# A nanobody against a bacterial FKBP-type prolyl isomerase, mutation by mutation

The target here was an FKBP-type peptidyl-prolyl cis-trans isomerase from Spirochaetales, possibly one domain of a longer protein. Enzymes of this family speed up the flipping of the peptide bond that precedes proline. The complexes were modelled and the effects on binding were read from those models, so nothing below was measured.

Target sequence: GTGTKVQAGNTVSVNYKGMFLNGEVFDASDFHGGPFQFQAGAGRVIPGWDQMVLDMKKGEKRIAVLPPELAYGERGAGGVIPPNAFLVFEMELVAIK

The binder was a nanobody, numbered sequentially along the chain shown.

Starting design: QVQLVESGGGLVQPGGSLRLSCVDSRSTFTFVSRNWYRQAPGKERELVAALIGRVYTKYADSVKGRFTISRDNAKNTVYLQMRDLKPEDTAVYYCNLVRFGYNDPDPWGQGTQVTVSS

Modelled complex:
Amino acid sequence: GTGTKVQAGNTVSVNYKGMFLNGEVFDASDFHGGPFQFQAGAGRVIPGWDQMVLDMKKGEKRIAVLPPELAYGERGAGGVIPPNAFLVFEMELVAIK
Amino acid sequence: QVQLVESGGGLVQPGGSLRLSCVDSRSTFTFVSRNWYRQAPGKERELVAALIGRVYTKYADSVKGRFTISRDNAKNTVYLQMRDLKPEDTAVYYCNLVRFGYNDPDPWGQGTQVTVSS
């Protein structure tokens, strides 16, 4: 990574790949044609994503295993993510605004 | 307000075909998976097909090769083309939208009944 660390309130752009523990991909920014933008620390995304980006610098790539309480919890996500799932996210911070 | 409206269900004989439609008034959402689900009586709702982003598709094993998910961007409509229908496909079918990375659940619609008589 280069430059300053992400601060809460910054808008960040990330490339990501989300996987189950067995390596099966359930989503990736590439499926959507480019990086995803969100406001860091605003509670608008799953808590694990806020935690990841608030510890990252521009250009940094990180892999994390998120327990369900930092992801989709008991609810899961639309049957694509089962209840109480541990998820692996690969994330690259490509821009801070 | 999320408004997903399913249609196209009906009664069909085994081996027949139906095309389900889902009109999505939130056509501007990005980074979404547009999904079809079904729920048979006494069973849990299960994912049938997902269109993730622009062209990436996934299917339940039980429907692979028989069902095709697609989207018409001009009509903001997601389709489920069902072919070679079997009595086991009898269920209420629902469409839904999943925003990966987001912390917002999406509400379910009323669904559309598909009945395959044997």

The starting design leaned on all three of its loops. In CDR1, binder Phe31 lay against target Tyr16, Ser29, His32, Pro35 and Phe36. In CDR2, binder Ile52 and Tyr56 both touched target Phe31, Arg54 shared a backbone-to-backbone hydrogen bond with that same residue, and Lys58 formed a salt bridge with target Glu24. CDR3 supplied Phe100, in contact with target Phe26, Asp27, Val80 and Ile81, and Tyr102, which met target Phe36. Between them, binder Gly101 made backbone hydrogen bonds to target Ile46 and Tyr72. At the edge, binder Pro105 touched target Arg75, and framework Tyr37 reached target Gly78.

Each design below was built on the best design so far and compared with it.

## 1. Alanine in place of Pro105

This mutation sat near the end of CDR3. It was computed to be favorable, by a plain margin, and was carried forward. Proline had rested against target Arg75, and the smaller alanine hardly reached it. Elsewhere, binder Tyr37 picked up a contact with target Gly79. One lost contact and one small gain don't really explain the improvement, so the reason stays open.

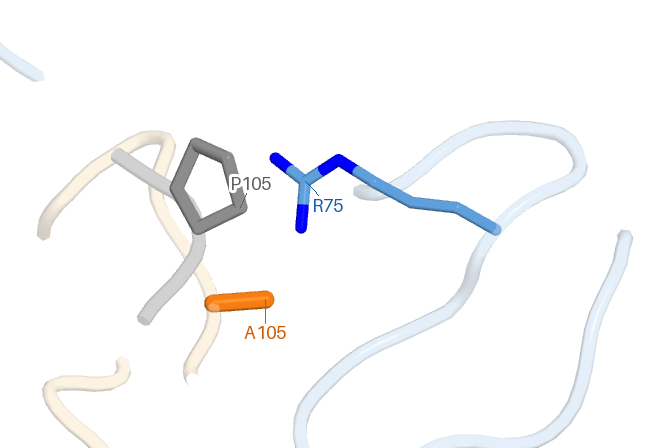
Alanine in place of binder Pro105, with the old side chain in gray, the new one in orange and target Arg75 in blue. Only one of the repeated predictions is pictured each time, with dashes for its possible hydrogen bonds; the discussion ignores those that don't recur across predictions.

## 2. Threonine in place of Ile52, lysine in place of Tyr56

Both mutations fell in CDR2, where the two original side chains lay on target Phe31. Together they were computed to be strongly favorable, and both were kept. Threonine now touched target Asp27 instead of Phe31. Lysine stayed on Phe31 and added a side-chain hydrogen bond to the backbone of target Val25. The price was the salt bridge between binder Lys58 and target Glu24, along with the Phe100 contact with target Phe26. A likely reason for the gain is that polar side chains suit this partly polar edge better, though the pair doesn't show which mutation mattered more.

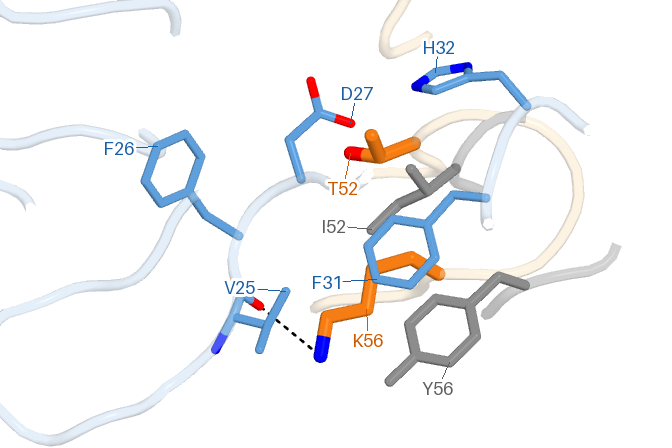
Threonine in place of binder Ile52 and lysine in place of Tyr56, shown with target Val25, Phe26, Asp27, Phe31 and His32.

## 3. Tyrosine in place of Gly53, tyrosine in place of Gly101

Two glycines, one in CDR2 and one in CDR3, each received a large aromatic side chain. The pair was computed to be strongly unfavorable, so the best design so far was unchanged. Gly53 had been only lightly in touch with target Phe31 and His32, while Gly101 held a backbone hydrogen bond with target Ile46. The model did not place the new tyrosines reliably, so there are no new contacts to interpret. Added bulk at one or both sites may be the problem, but this design can't say which.

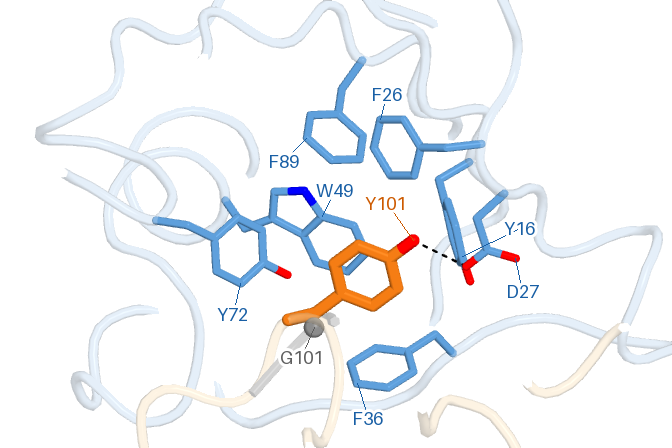
Tyrosine in place of binder Gly101, shown with target Tyr16, Phe26, Asp27, Phe36, Trp49, Tyr72 and Phe89.

## 4. Asparagine in place of Val32, phenylalanine in place of Tyr102

One mutation was in CDR1, the other in CDR3. This design was computed to be unfavorable by a large margin, and neither mutation was kept. Position 32 changed little, with only a light touch on target His32 before and after. At position 102, tyrosine had met target Phe36, Arg44 and Val45, whereas phenylalanine kept only Phe36. Binder Asn103 also lost its contact with target Tyr72. Losing the tyrosine's polar hydroxyl group may have hurt beside Arg44, but the asparagine can't be cleared of blame.

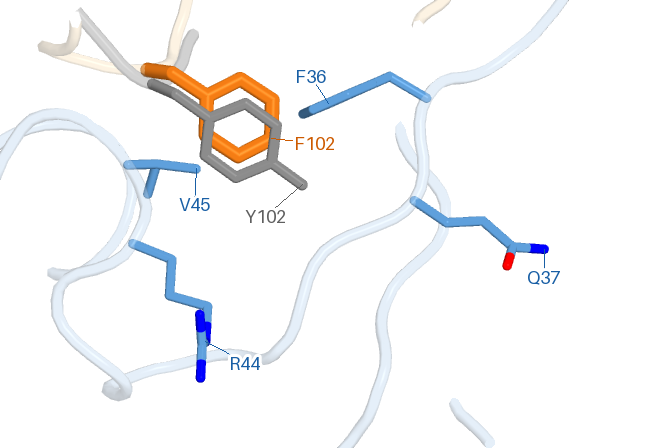
Phenylalanine in place of binder Tyr102, shown with target Phe36, Gln37, Arg44 and Val45.

## 5. Isoleucine in place of Phe100

Here a single CDR3 residue changed from aromatic to aliphatic. The swap was computed to be strongly unfavorable and was dropped. Phe100 had touched target Asp27, Ala77, Val80 and Ile81, and its backbone had hydrogen-bonded to target Tyr72. Isoleucine kept only the contact with Asp27, and binder Asn103 came away from Tyr72 as well. Because this was the only mutation, the loss can be assigned to it. The smaller, non-aromatic side chain probably covers too little of this surface.

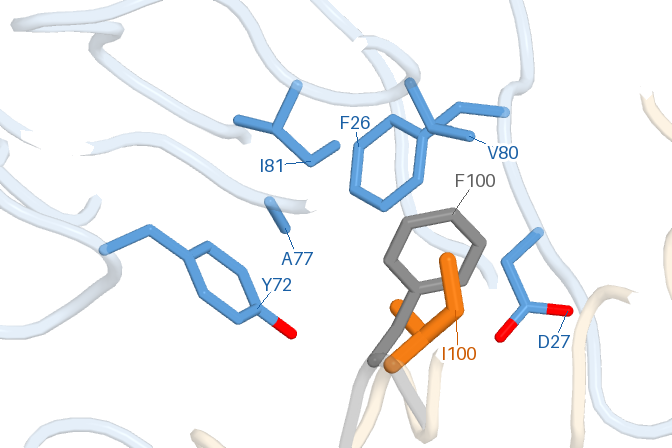
Isoleucine in place of binder Phe100, shown with target Phe26, Asp27, Tyr72, Ala77, Val80 and Ile81.

## 6. Leucine in place of Phe31, serine in place of Tyr102

This design replaced an aromatic residue in CDR1 and another in CDR3. It too was computed to be strongly unfavorable, and the best design so far stood. Binder Phe31 had contacted target Tyr16, Ser29, His32, Pro35 and Phe36, and Tyr102 had covered target Phe36, Arg44 and Val45. Neither replacement was placed dependably, so its contacts can't be described. Two aromatic rings vanished at once, which plausibly cost a good deal of contact, but the shares can't be divided.

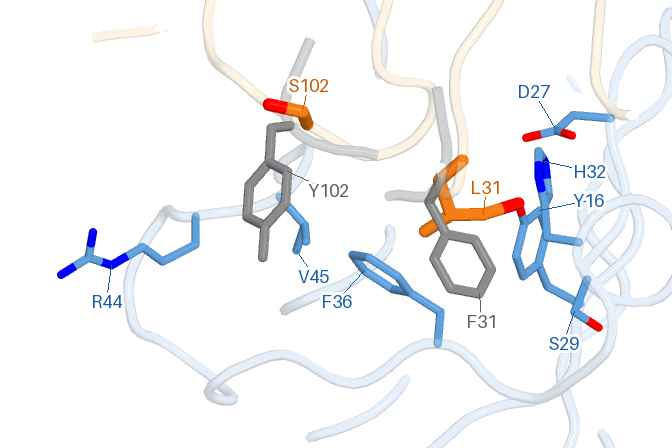
Leucine in place of binder Phe31 and serine in place of Tyr102, shown with target Tyr16, Asp27, Ser29, His32, Phe36, Arg44 and Val45.

## 7. Arginine in place of Gly53

Gly53 came up again, this time alone and with a long, charged replacement. The mutation was computed to be unfavorable, again by a wide margin, and glycine stayed. It had made only slight contact with target Phe31 and His32, and the model offered no trustworthy position for the arginine. Since tyrosine here had also been part of a failing design, a fair inference is that this spot has little room for a large side chain.

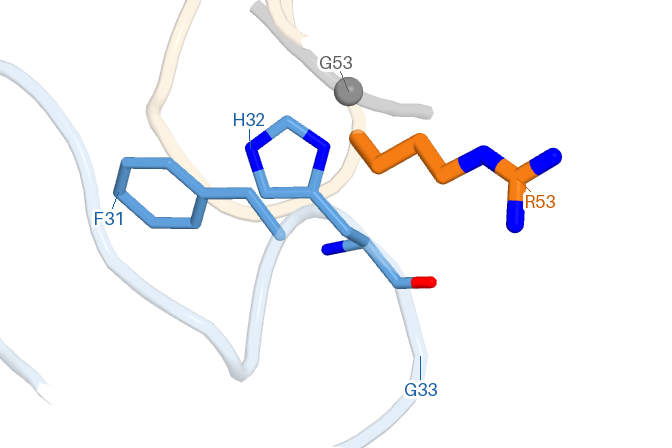
Arginine in place of binder Gly53, laid onto the earlier design's pose, with target Phe31, His32 and Gly33.

## 8. Leucine in place of Phe31, arginine in place of Lys58

Leucine returned in CDR1, now paired with a like-charged swap in CDR2. The result was computed to be strongly unfavorable, and both mutations were left behind. Leucine touched target Tyr16, His32, Phe36 and Trp49, but gave up Ser29 and Pro35. Arg58 formed a salt bridge with target Glu24, where Lys58 had only brushed Val80. Meanwhile, binder Tyr102 lost target Arg44 and Val45. The new salt bridge evidently didn't make up for the rest, and losing the aromatic ring at position 31 is a reasonable suspect.

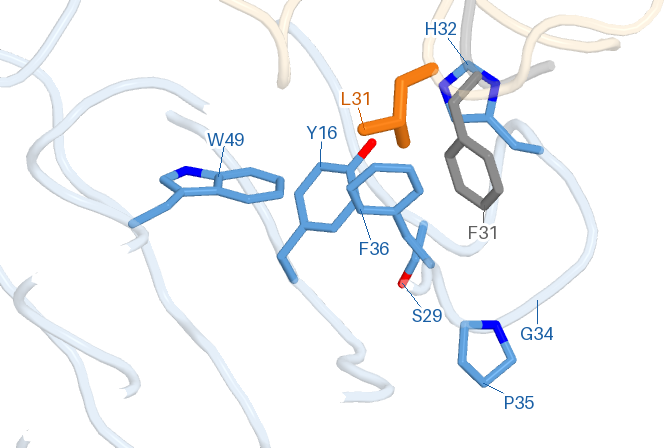
Leucine in place of binder Phe31, shown with target Tyr16, Ser29, His32, Gly34, Pro35, Phe36 and Trp49.

## 9. Threonine in place of Gly101, serine in place of Asp106

Both mutations were in CDR3. The pair was computed to be favorable, a plain improvement, and both were carried forward. Gly101 had offered target Ile46 a backbone hydrogen bond and nothing more. Thr101 kept that bond and added contacts with target Tyr16, Phe36 and Trp49. Position 106 had no lasting contact with the target before or after. A small side chain filling space that glycine left empty is the likeliest explanation, though the serine was never tested separately.

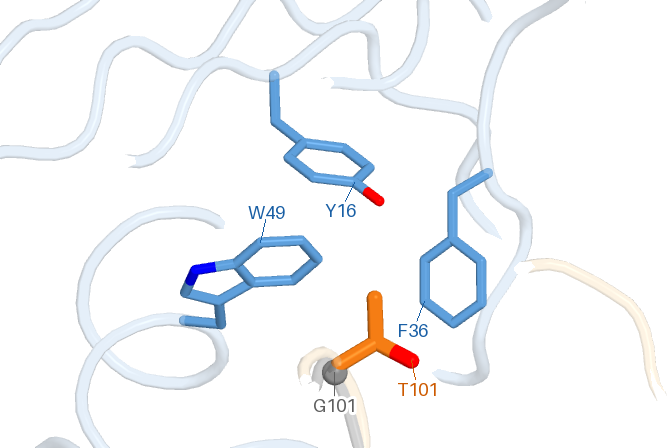
Threonine in place of binder Gly101, shown with target Tyr16, Phe36 and Trp49.

## 10. Methionine in place of Phe31, glycine in place of Asn103

This design put a flexible, non-aromatic side chain in CDR1 and removed one in CDR3. It was computed to be strongly unfavorable and went no further. Methionine reached target Tyr16, Phe36 and Trp49 but lost Ser29, His32 and Pro35. Gly103 only grazed target Tyr72, which Asn103 had touched firmly. Binder Thr101 also lost Tyr16 and Trp49. Methionine seems a poor stand-in for an aromatic ring, but the glycine may share the blame.

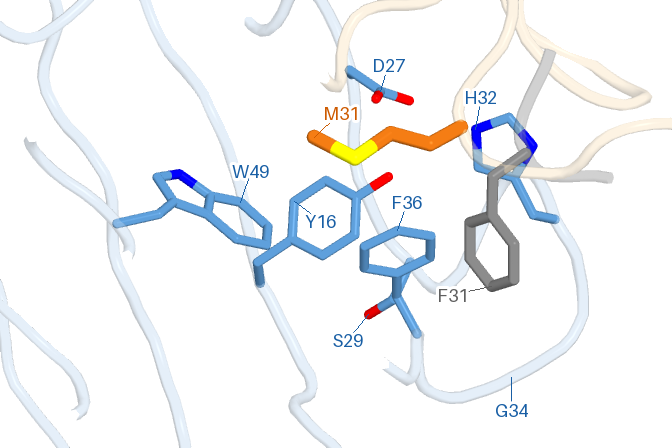
Methionine in place of binder Phe31, shown with target Tyr16, Asp27, Ser29, His32, Gly34, Phe36 and Trp49.

## 11. Tryptophan in place of Thr52, phenylalanine in place of Lys56

Two polar CDR2 residues became aromatic. Together they were computed to be strongly unfavorable, so threonine and lysine remained. On paper, Trp52 gained a lot: contacts with target Phe26, Phe31 and His32, plus hydrogen bonds to Asp27 and to the backbone of Phe26. Phe56 kept target Phe31 but lost the hydrogen bond to the backbone of Val25, which its side chain can't make. The backbone pairing between binder Arg54 and target Phe31 disappeared too. More contacts did not mean a better design, and the bulky tryptophan may have disturbed this loop.

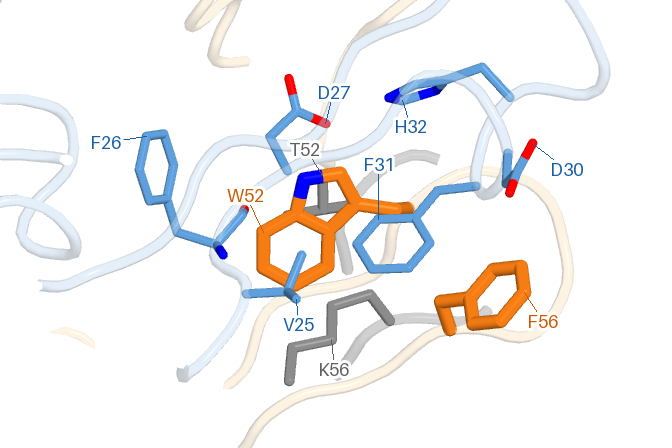
Tryptophan in place of binder Thr52 and phenylalanine in place of Lys56, shown with target Val25, Phe26, Asp27, Asp30, Phe31 and His32.

## 12. Aspartate in place of Val55, leucine in place of Thr101

The first mutation put a negative charge in CDR2, and the second a larger greasy side chain in CDR3. The pair was computed to be neither favorable nor unfavorable, so the best design so far was kept. Val55 had touched target Phe31, and Asp55 made no lasting contact. Leu101 reproduced threonine's contacts with target Tyr16, Phe36 and Trp49, as well as the backbone bond with Ile46. Either both changes were tolerated or one offset the other.

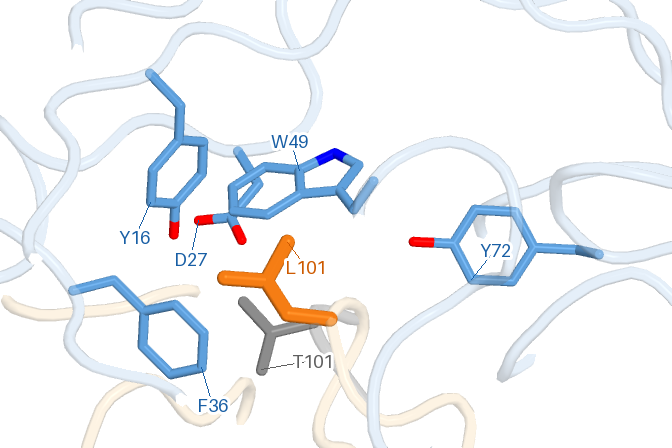
Leucine in place of binder Thr101, shown with target Tyr16, Asp27, Phe36, Trp49 and Tyr72.

## 13. Threonine in place of Arg54, methionine in place of Val98

One mutation was in CDR2, the other in CDR3. This design was computed to be plainly unfavorable, and neither mutation was adopted. Thr54 kept the backbone-to-backbone hydrogen bond with target Phe31. Met98 touched target Ala77 and Gly78, where valine had only skimmed Gly78. No important contact was lost, so the contacts leave the decline unexplained.

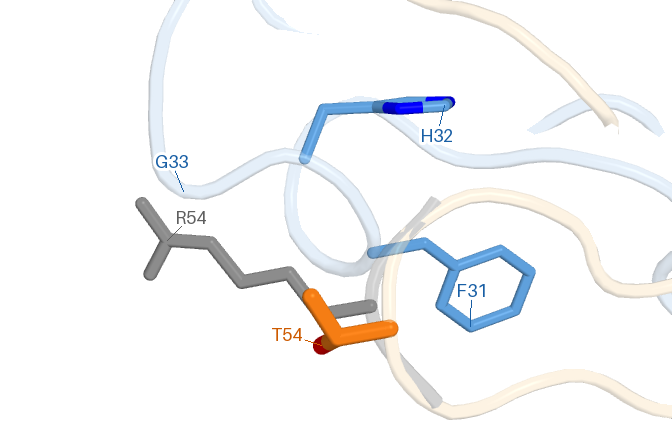
Threonine in place of binder Arg54, shown with target Phe31, His32 and Gly33.

## 14. Lysine in place of Arg54

Position 54 was now changed alone, and the positive charge was retained. The mutation was computed to be about neutral, so arginine stayed. The backbone bond with target Phe31 was the same in both designs. Since that bond doesn't involve the side chain, and the charge was unchanged, it makes sense that little happened.

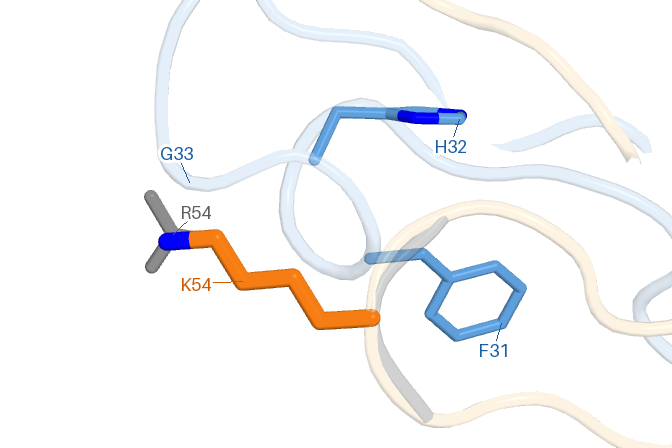
Lysine in place of binder Arg54, shown with target Phe31, His32 and Gly33.

## 15. Methionine in place of Asn103

A polar CDR3 residue gave way to a longer, greasy one. This was computed to be unfavorable, plainly though not drastically, and asparagine was retained. Met103 held on to target Tyr72 and added Ile46, so lost contact is not the explanation. The loss of a polar side chain may be, although the contacts don't prove it.

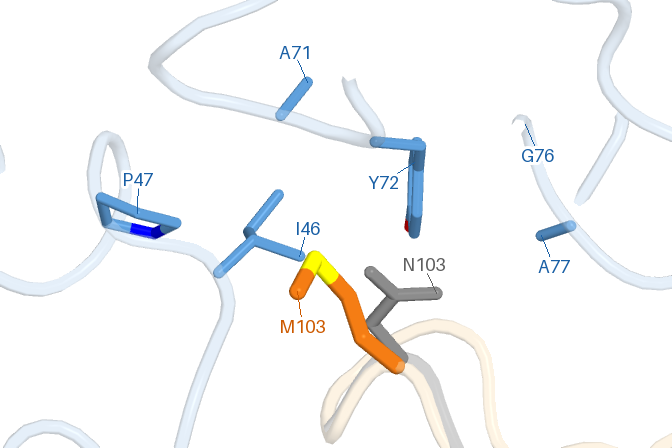
Methionine in place of binder Asn103, shown with target Ile46, Pro47, Ala71, Tyr72, Gly76 and Ala77.

## 16. Methionine in place of Phe31, tryptophan in place of Phe100

Two central phenylalanines changed together. The design was computed to be strongly unfavorable and was set aside. Met31 touched only target His32 and Phe36. Trp100 kept target Asp27, Ala77, Val80 and the backbone bond to Tyr72, and gained Gly78, but lost its contacts with Phe26, Ile81 and the Tyr72 side. The shrunken CDR1 contact fits the result, while tryptophan's own effect can't be separated out.

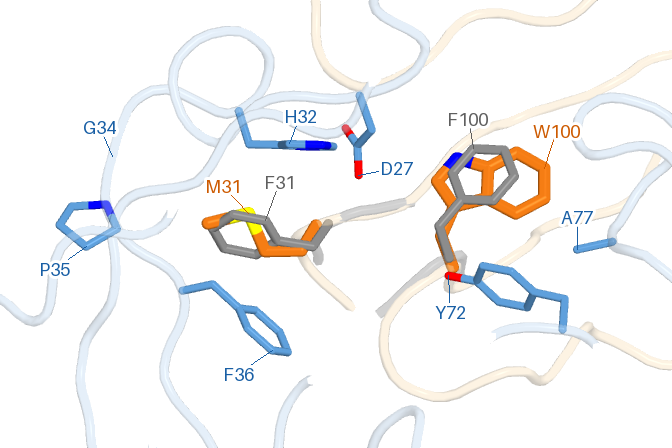
Methionine in place of binder Phe31 and tryptophan in place of Phe100, shown with target Asp27, His32, Gly34, Pro35, Phe36, Tyr72 and Ala77.

## 17. Alanine in place of Phe31, arginine in place of Asn35

Both mutations were in CDR1: one cut a side chain down, and the other added length and charge. They were computed to be strongly unfavorable together, and neither was kept. Asn35 had lain just within reach of target Gly78 and Val80. Neither new residue was placed reliably by the model. Alanine is far too small to replace phenylalanine's broad contact, but the arginine could also have done harm.

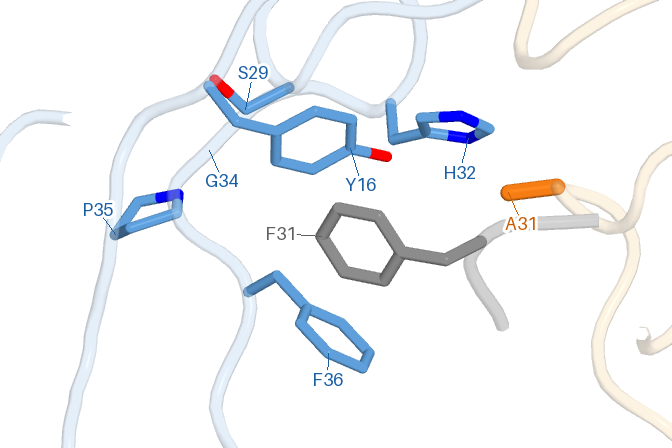
Alanine in place of binder Phe31, laid onto the earlier design's pose, with target Tyr16, Ser29, His32, Gly34, Pro35 and Phe36.

## 18. Tyrosine in place of Thr101

The threonine in CDR3 was exchanged for a large aromatic residue, with nothing else altered. It was computed to be strongly unfavorable, and threonine stayed. Tyr101 kept every contact threonine had made, added target Ile46 and Phe89, and hydrogen-bonded to Asp27. Yet binder Phe100 lost target Tyr72 and Ala77, and Tyr102 lost Arg44. The larger side chain probably displaced neighbors that were already doing useful work.

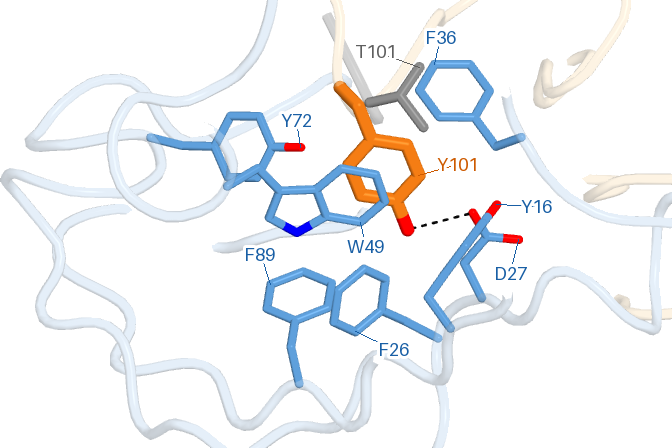
Tyrosine in place of binder Thr101, shown with target Tyr16, Phe26, Asp27, Phe36, Trp49, Tyr72 and Phe89.

## What this target wants from a binder

The best design overall was the ninth, with alanine at 105, threonine at 52, lysine at 56, threonine at 101 and serine at 106. It was predicted to be far better than the starting design.

Final design: QVQLVESGGGLVQPGGSLRLSCVDSRSTFTFVSRNWYRQAPGKERELVAALTGRVKTKYADSVKGRFTISRDNAKNTVYLQMRDLKPEDTAVYYCNLVRFTYNDASPWGQGTQVTVSS

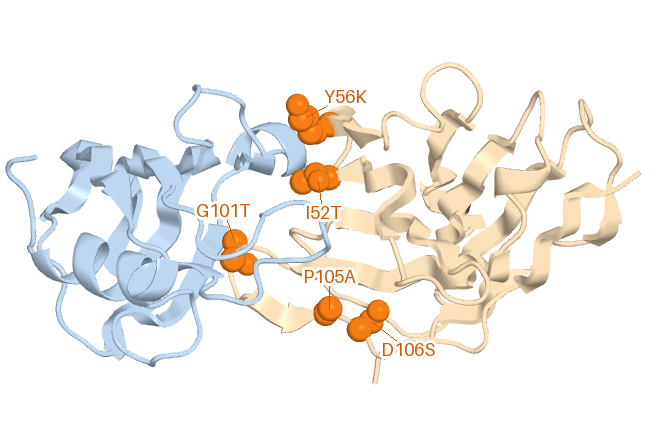
The whole final complex, with the target in pale blue, the binder in pale orange and the side chains that differ from the start as orange spheres.

The predictions favor aromatic residues at binder positions 31, 100 and 102. Phe31 serves the patch around target Tyr16, His32 and Phe36. Leucine, methionine and alanine there all accompanied large losses, though always beside a second mutation. Phe100 has the clearest support, since isoleucine failed alone; tryptophan was tried only in a pair. Tyr102 sits by target Phe36, Arg44 and Val45, and both of its replacements came in failing pairs.

In CDR2, the predictions favor modest, polar side chains: threonine at 52 near target Asp27, and lysine at 56, where it can bond to the backbone of Val25. Those two were always changed together, so their shares are unknown. Gly53 is best left bare, as arginine alone was costly. Position 54 accepts lysine as readily as arginine.

Position 101 wants something small to middling. Threonine arrived with a gain, leucine did no net harm in its pair, and tyrosine alone was badly unfavorable. At 103, asparagine is preferred to methionine.

Above all, avoid judging a mutation by how many contacts it adds: Trp52 and Tyr101 both touched more of the target, in designs computed to be much worse.